# Substitutions in a minibinder against a cyanobacterial DUF192 protein

The target is a DUF192 domain-containing protein from Cyanobacteriota.

Target sequence: MKHSDDSPVEALRWYPAGQFTGLLLACLLLGCSPSISDASSSAGSSSTPAAPATSQSVTMEAKNAGQRLPLSAQMTVADQVIRLEVARTMEQQEIGLMYRTELAKDQGMVFQFDPPRRTAFWMKNTLIPLDMVFLLKGKVQAIASNVPPCKDDPCPTYGPKALVDQVIELRAGRAFELGLKQGDRIVLQKL

Starting binder sequence: MMYFALLEGEPAKMPSLEFAIGFIKQQDDEKNFKFDVSRLSEEDKEKLRKYAKERGLNLELVEEQ

This is the structural model for those sequences.
Amino acid sequence: MKHSDDSPVEALRWYPAGQFTGLLLACLLLGCSPSISDASSSAGSSSTPAAPATSQSVTMEAKNAGQRLPLSAQMTVADQVIRLEVARTMEQQEIGLMYRTELAKDQGMVFQFDPPRRTAFWMKNTLIPLDMVFLLKGKVQAIASNVPPCKDDPCPTYGPKALVDQVIELRAGRAFELGLKQGDRIVLQKL
Amino acid sequence: MMYFALLEGEPAKMPSLEFAIGFIKQQDDEKNFKFDVSRLSEEDKEKLRKYAKERGLNLELVEEQ
């Protein structure tokens, strides 16, 4: 029976198609035909080398200037390897990808929670749009696609009502390019 | 920015007033919230209480060590 395998994601009210739909987000971003999205990711147009090795601790100043964490995990999806920064502590998770001006197609960040919890993410101080992939025990519970930066408080939050133990943030559009859908299985490896 | 969400009686730890308001606004049907507000100033706690009262929400604020 297949229904016992699926996660109970019926409470995806954050991501209702008819409400806050990505429709508004997609329509604003495109201006043109979106039929090209499957052929080209926004064509790595803005690629500034972005890997300053920050050897020091994260402080209140880092919360105002962002963070760079080691790429200490990876996943393979559609034969592509994505290396991930790992946010484990509350401080790391609160900063997340704030202030990043770019994110490479083969990089992202995974947020880890033990025990599993319902999570809420926002895009305050996040300068680029992102995809958010919500996981429980390796299965995709929900995907928030092309989530825009937020300039004005209060920022909206994103996340399913279901429990999650990991959330992966990728450059906007990457979840679609990788063919990720609710119910897919992702295996993370520690490096 | 990310924050643990509430579930099963565990208070959601709120990093700021603005996050708490944003979270509440995304919970269209929910009227009951239990927040850990240890990180909020007294002024912000009061603003949050007023916000909830004006909207008929049941807000339980806790502070944990």
């Amino acid at each position: 029976m297949k229904h016992s395998d699926d996660s109970p994601v019926e409470a995806l009210r954050w991501y209702p198609a008819g409400q806050f739909t990505g429709l508004l987000l997609a329509c604003l971003l495109l201006g043109c035909s979106p039929s090209i999205s499957d052929a080209s990711s926004s064509a790595g147009s803005s690629s500034t080398p972005a890997a300053p090795a920050t050897s020091q601790s994260v402080t209140m100043e880092a919360k105002n200037a962002g963070q760079r964490l080691p790429l200490s995990a990876q996943m393979t999806v559609a034969d592509q390897v994505i290396r991930l920064e790992v946010a484990r502590t509350m401080e790391q998770q609160e900063i997340g990808l704030m202030y990043r001006t770019e994110l490479a197609k083969d990089q992202g960040m995974v947020f880890q929670f033990d025990p599993p919890r319902r999570t809420a993410f926002w895009m305050k101080n996040t300068l680029i749009p992102l995809d958010m992939v919500f996981l429980l025990k390796g299965k995709v519970q929900a995907i928030a696609s092309n989530v825009p930066p937020c300039k004005d408080d209060p920022c909206p939050t994103y996340g399913p009502k279901a429990l999650v133990d990991q959330v992966i943030e990728l450059r906007a559009g990457r979840a679609f390019e990788l063919g990720l859908k609710q119910g897919d299985r992702i295996v993370l490896q520690k490096l | 920015m990310m924050y643990f969400a509430l579930l099963e009686g565990e208070p959601a730890k709120m990093p700021s007033l603005e996050f708490a308001i944003g979270f509440i606004k995304q919970q269209d049907d929910e009227k009951n919230f239990k927040f850990d507000v240890s990180r909020l100033s007294e002024e912000d706690k009061e603003k949050l209480r007023k916000y909830a009262k004006e909207r008929g929400l049941n807000l339980e604020l806790v502070e944990e060590q």

All structures and effects described here are computational predictions, not experimental measurements.

## 1. M1L/F23Y/D28L

The M1L/F23Y/D28L design ranks about level with the starting binder, which remains the reference. Binder Leu1 still touches target Glu94 and Trp122, but lacks methionine's contact with Met98 and its backbone hydrogen bond to Trp122. Binder position 23 leaves target Trp14 and Ala120, and position 28 loses its salt bridge to target Arg13. These interactions seem to contribute little in this pose.

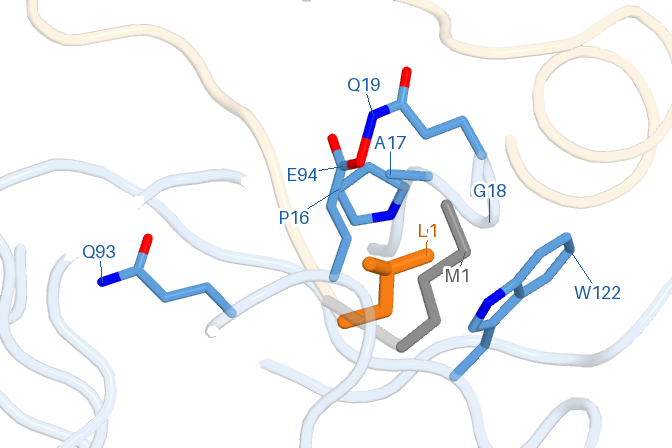
M1L beside target Glu94 and Trp122, with the old side chain gray, the new one orange and target residues blue. Here and below, any dashes link polar atoms that lie close in one sampled model; some don't hold up in repeat predictions, and the text doesn't count them.

## 2. M2F/Q26I/D29A

M2F/Q26I/D29A is predicted to weaken binding. In the reference, binder Met2 only grazes the target, Gln26 rests against target Pro156 and Thr157, and binder Asp29 pairs with target Arg13. The variant cannot be placed reliably, so the cause is unresolved.

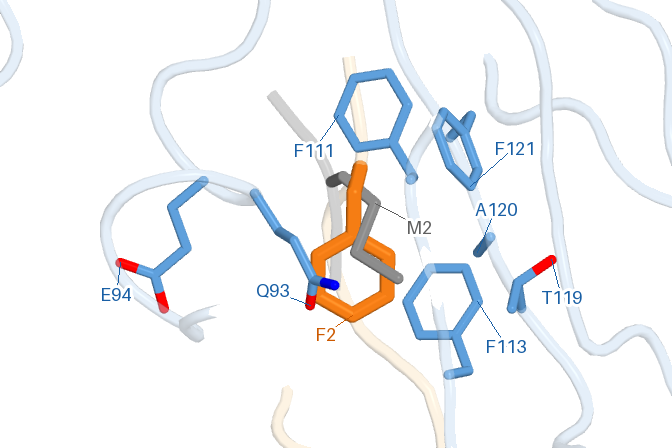
M2F with target Gln93, Glu94, Phe111 and Phe121.

## 3. Q26M/Q27H/E30M

With Q26M/Q27H/E30M, computed binding goes up sharply, and this design becomes the reference. The pose shifts, and Met26, in the binder's first helix, lies across target Ala120, Thr157, Tyr158 and Gly159. Binder His27 keeps glutamine's hydrogen bond to target Arg118, packs against that residue and also bonds to the Thr119 backbone. Binder Met30 meets Arg118 too, whereas glutamate had no stable partner. Broader nonpolar packing plausibly explains the gain, although no substitution can be credited alone.

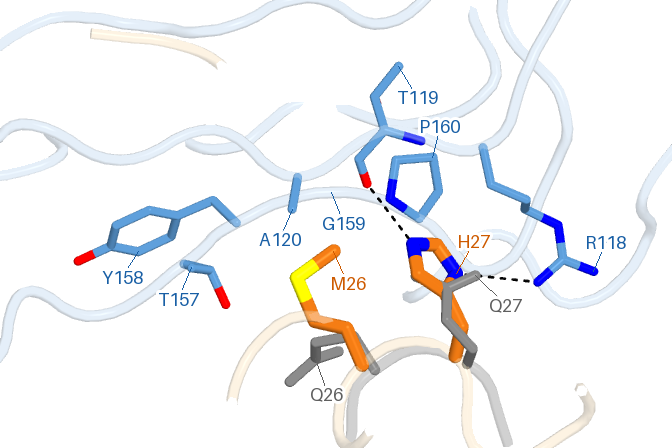
Q26M and Q27H near target Arg118, Thr119 and Thr157, with the old binder superposed on the new pose.

## 4. E18V/F23Y/D28I

E18V/F23Y/D28I ranks far worse than the reference and yields no dependable pose. Previously, binder Glu18 touched target Pro154, binder Phe23 covered target Arg118 to Ala120, and binder Asp28 paired with target Lys161. Isoleucine cannot form that salt bridge, and valine generally suits helices poorly, so either may contribute.

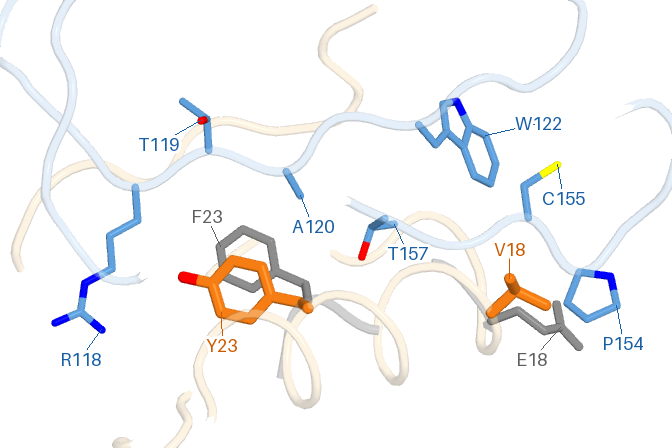
F23Y and E18V with target Arg118, Ala120 and Pro154.

## 5. M1F/P15A/R39E

M1F/P15A/R39E is expected to reduce affinity greatly. Binder Phe1 retains methionine's packing partners but not its backbone hydrogen bond to target Trp122, and binder Ala15 loses proline's contact with the same tryptophan. Reversing the charge of binder Arg39 removes its salt bridge to target Glu94 and may introduce repulsion.

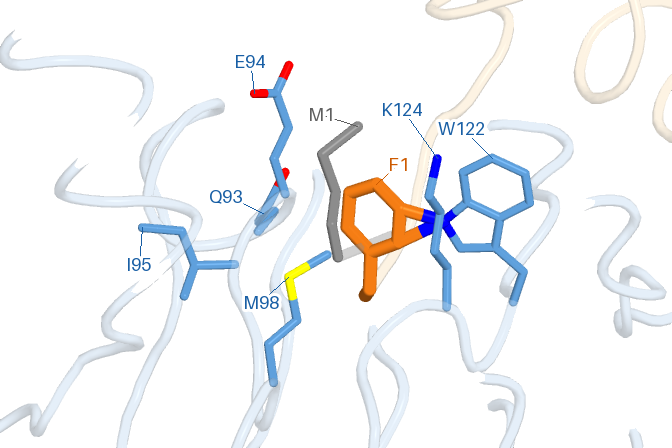
M1F beside target Glu94, Met98 and Trp122.

## 6. M2F/F19Y/F23M

Computed binding goes down with M2F/F19Y/F23M. Binder Phe2 adds target Gln93 and Glu94 to methionine's contacts, and binder Tyr19 hydrogen-bonds to the backbone of target Ala120. However, binder Met23 no longer reaches target Arg118 or Thr119, and binder Ala5 loses its backbone bond to Arg118. The losses around this arginine may outweigh the additions.

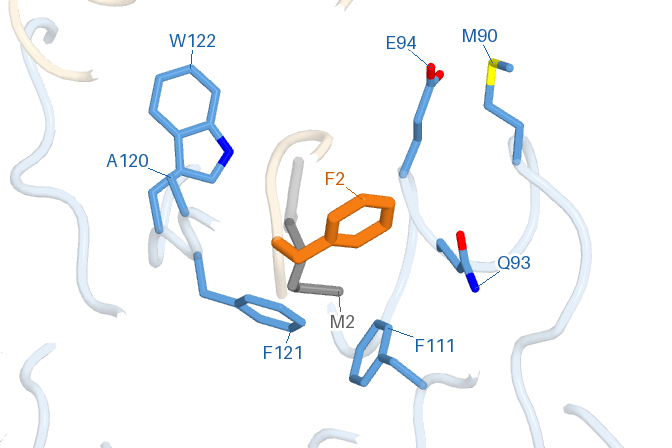
M2F among target Gln93, Glu94, Phe111 and Phe121.

## 7. M2E/L7F/R39K

The M2E/L7F/R39K design also ranks worse. Binder Glu2 abandons target Phe111 and Phe121, an aromatic surface unlikely to favor a carboxylate. Binder Phe7 loses leucine's contact with target Leu163, and binder Lys39, although still positive, only brushes target Glu94. The backbone bond from binder Ala5 to target Arg118 again disappears.

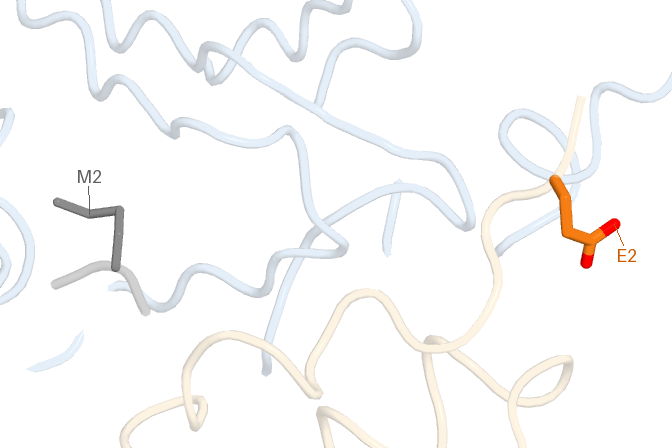
M2E with the old binder overlaid on the new pose and no target residue near enough to draw.

## 8. F4A/E8G/E18N

F4A/E8G/E18N is predicted to strengthen binding and is carried forward as the reference. Binder Ala4 keeps target Arg117 and Thr119 but releases Phe113, which binder Met2 now contacts, while binder Tyr3 gains target Glu94. Binder position 8 still has no stable partner, and Asn18 touches target Pro154 as glutamate did. A smaller residue at position 4 may let the loop settle, and removing the charge at 18 may ease repulsion from target Asp153.

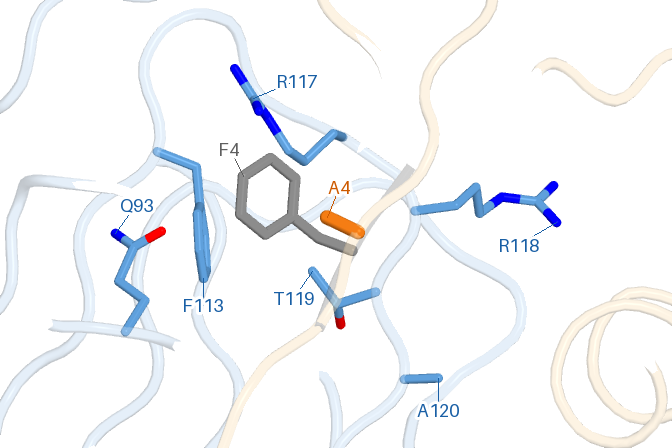
F4A near target Phe113, Arg117 and Thr119.

## 9. Y3K/F19D/D29Y

For Y3K/F19D/D29Y, computed binding falls steeply, and no trustworthy complex emerges. In the reference, binder Tyr3 and Phe19 both lean on target Trp122, and binder Asp29 pairs with target Arg118. Replacing those rings with charges while removing the salt bridge probably suits neither surface.

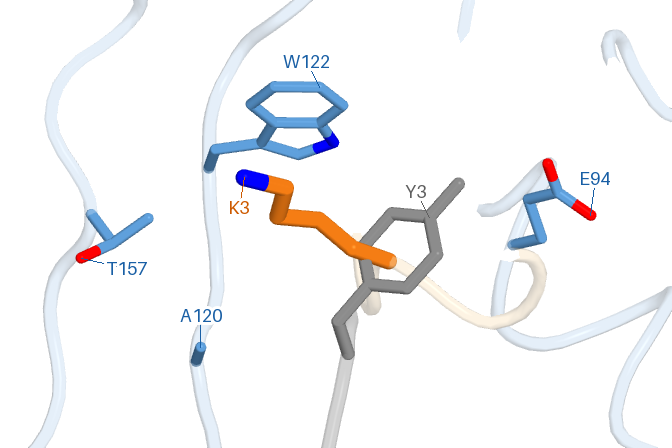
Y3K with target Glu94, Ala120 and Trp122.

## 10. E10R/M26F/D29S

A large reduction in affinity is expected from E10R/M26F/D29S, whose placement is uncertain. Binder Glu10 was only marginally in contact with target Arg117. A rigid ring may fit poorly where binder Met26 followed target Thr157 to Gly159, and binder Ser29 cannot supply aspartate's charge to target Arg118.

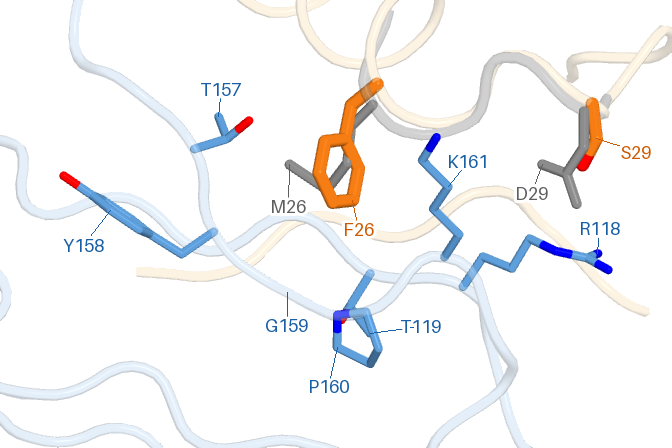
M26F and D29S beside target Arg118, Thr157, Tyr158 and Gly159.

## 11. Y3H/A5E/P15Q

Y3H/A5E/P15Q ranks far worse. Binder positions 3 and 5 lose their backbone hydrogen bonds to target Ala120 and Arg118, and binder Met1 and Met2 also shed contacts, suggesting that the N-terminal segment peels away. Binder Gln15 keeps proline's contact with target Trp122 and adds Glu94, apparently without compensating.

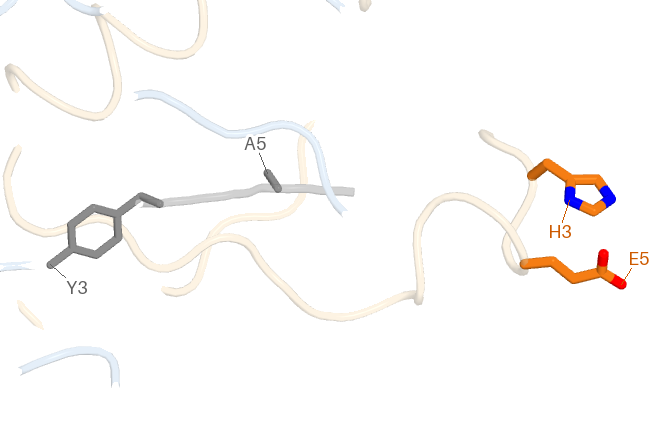
Y3H and A5E with the old binder superposed on the new pose and no target residue within drawing distance.

## 12. M2Y/A12S/G22A

M2Y/A12S/G22A is expected to enhance affinity and becomes the reference. The binder's first two residues roughly exchange roles: Tyr2 lies against target Glu94 and Trp122, while binder Met1 leaves that site for target Phe121. New hydrogen bonds link binder Glu10 to target Arg117 and binder Ser16 to target Asp153. Binder Ser12 and Ala22 make little or no contact, so any contribution is probably indirect, such as alanine stabilizing the helix.

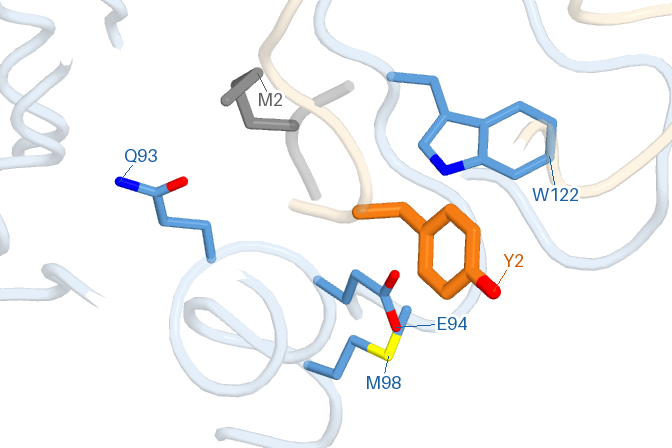
M2Y near target Glu94, Met98 and Trp122, with the old binder overlaid on the new pose.

## 13. Y2K/G9M/N18E

Y2K/G9M/N18E is predicted to weaken binding. Binder Lys2 moves to target Phe121, and binder Met9 finds no lasting partner. Binder Glu18 loses asparagine's contacts with target Asp153 and Pro154, and the hydrogen bonds from binder Glu10 and Ser16 vanish, although some packing is gained elsewhere. Repulsion from target Asp153 would agree with design 8, but neither design isolates it.

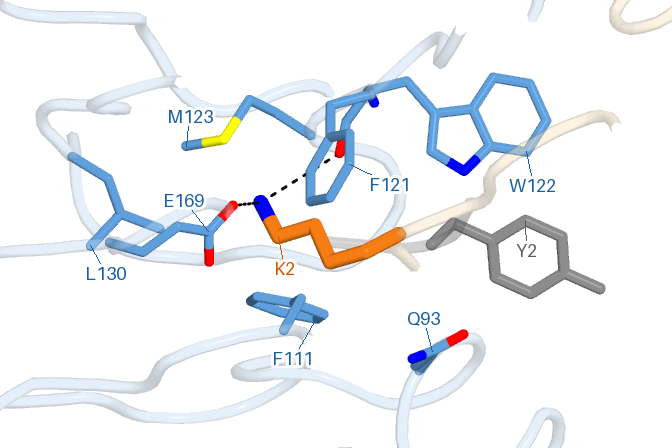
Y2K among target Phe111, Phe121 and Trp122.

## 14. L7R/F19L/R39G

Computed binding drops greatly with L7R/F19L/R39G, and the pose is unreliable. Binder Leu7 was peripheral, whereas Phe19 spanned target Ala120, Trp122 and Thr157. Leucine may cover that patch less well, and binder Gly39 cannot replace arginine's salt bridge to target Glu94.

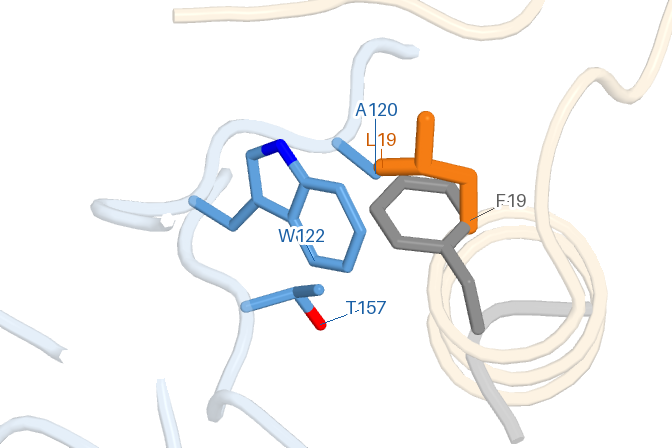
F19L with target Ala120, Trp122 and Thr157.

## 15. P15L/H27Y/D28S

P15L/H27Y/D28S likewise ranks far worse, leaving no credible model to inspect. It alters binder Pro15 on target Trp122 and removes the charge that paired binder Asp28 with target Lys161. Tyrosine may also be unable to reproduce the hydrogen bonds from binder His27 to target Arg118 and Thr119.

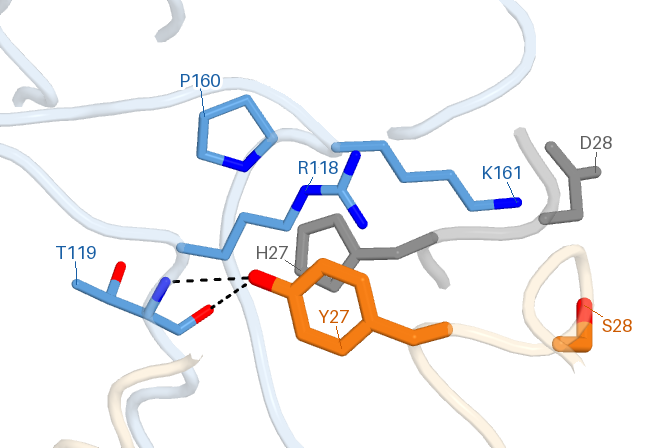
H27Y and D28S near target Arg118, Thr119 and Lys161.

## 16. Y2K/L6V/E10R

Y2K/L6V/E10R leaves predicted affinity essentially unchanged, and the reference stands. Here binder Lys2 retains tyrosine's partners, target Glu94 and Trp122, adding Met98 and a backbone bond to Trp122. Binder Val6 remains peripheral, and Arg10 keeps target Met90 but loses the bond to Arg117. Lysine at position 2 thus appears tolerable, suggesting that the decline in design 13 involves its accompanying substitutions.

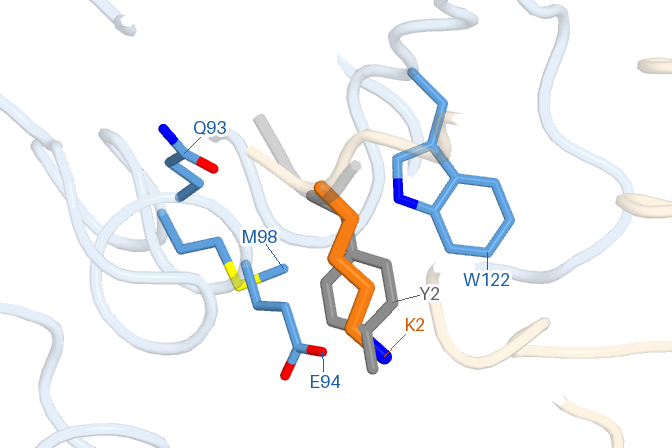
Y2K beside target Glu94, Met98 and Trp122.

## The resulting interface

Design 12 is the best overall and ranks far better than the starting binder. It combines the substitutions of designs 3, 8 and 12: M2Y/F4A/E8G/A12S/E18N/G22A/Q26M/Q27H/E30M.

Final binder sequence: MYYAALLGGEPSKMPSLNFAIAFIKMHDDMKNFKFDVSRLSEEDKEKLRKYAKERGLNLELVEEQ

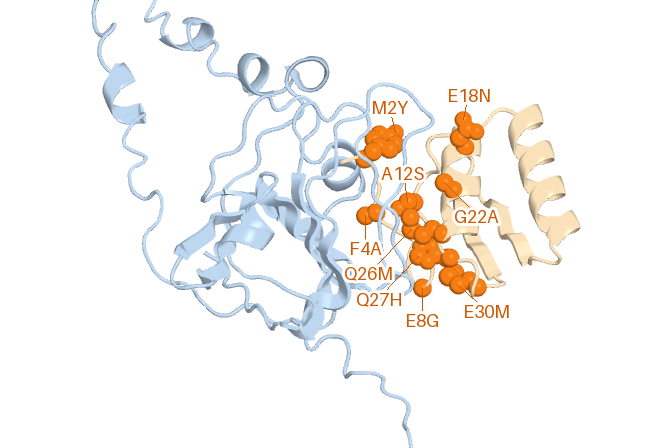
The final complex, with the target pale blue, the binder pale orange and side chains that differ from the start as orange spheres.

Because substitutions were always made in groups, preferences at single positions are inferences. The predictions favor a hydrophobic helix face, with binder Phe19, Phe23 and a flexible Met26 converging on target Ala120 and the neighboring strand and loop residues. In the binder's following loop, they favor His27 for hydrogen bonding, an acidic Asp29 and a nonpolar Met30, all gathered around target Arg118. Salt bridges from binder Asp28 to target Lys161 and binder Arg39 to target Glu94 add complementary charge.

Elsewhere, the models favor binder Pro15 against target Trp122, neutral polar residues at binder positions 16 and 18 beside target Asp153, and binder Met1 on target Phe111 and Phe121. Binder position 2 accepts tyrosine or, in some contexts, lysine. The lower-ranked designs argue against placing acids next to the target's aromatic residues or Asp153, replacing the binder's helical phenylalanines, enlarging its residues 26 and 27, or removing the final salt bridges.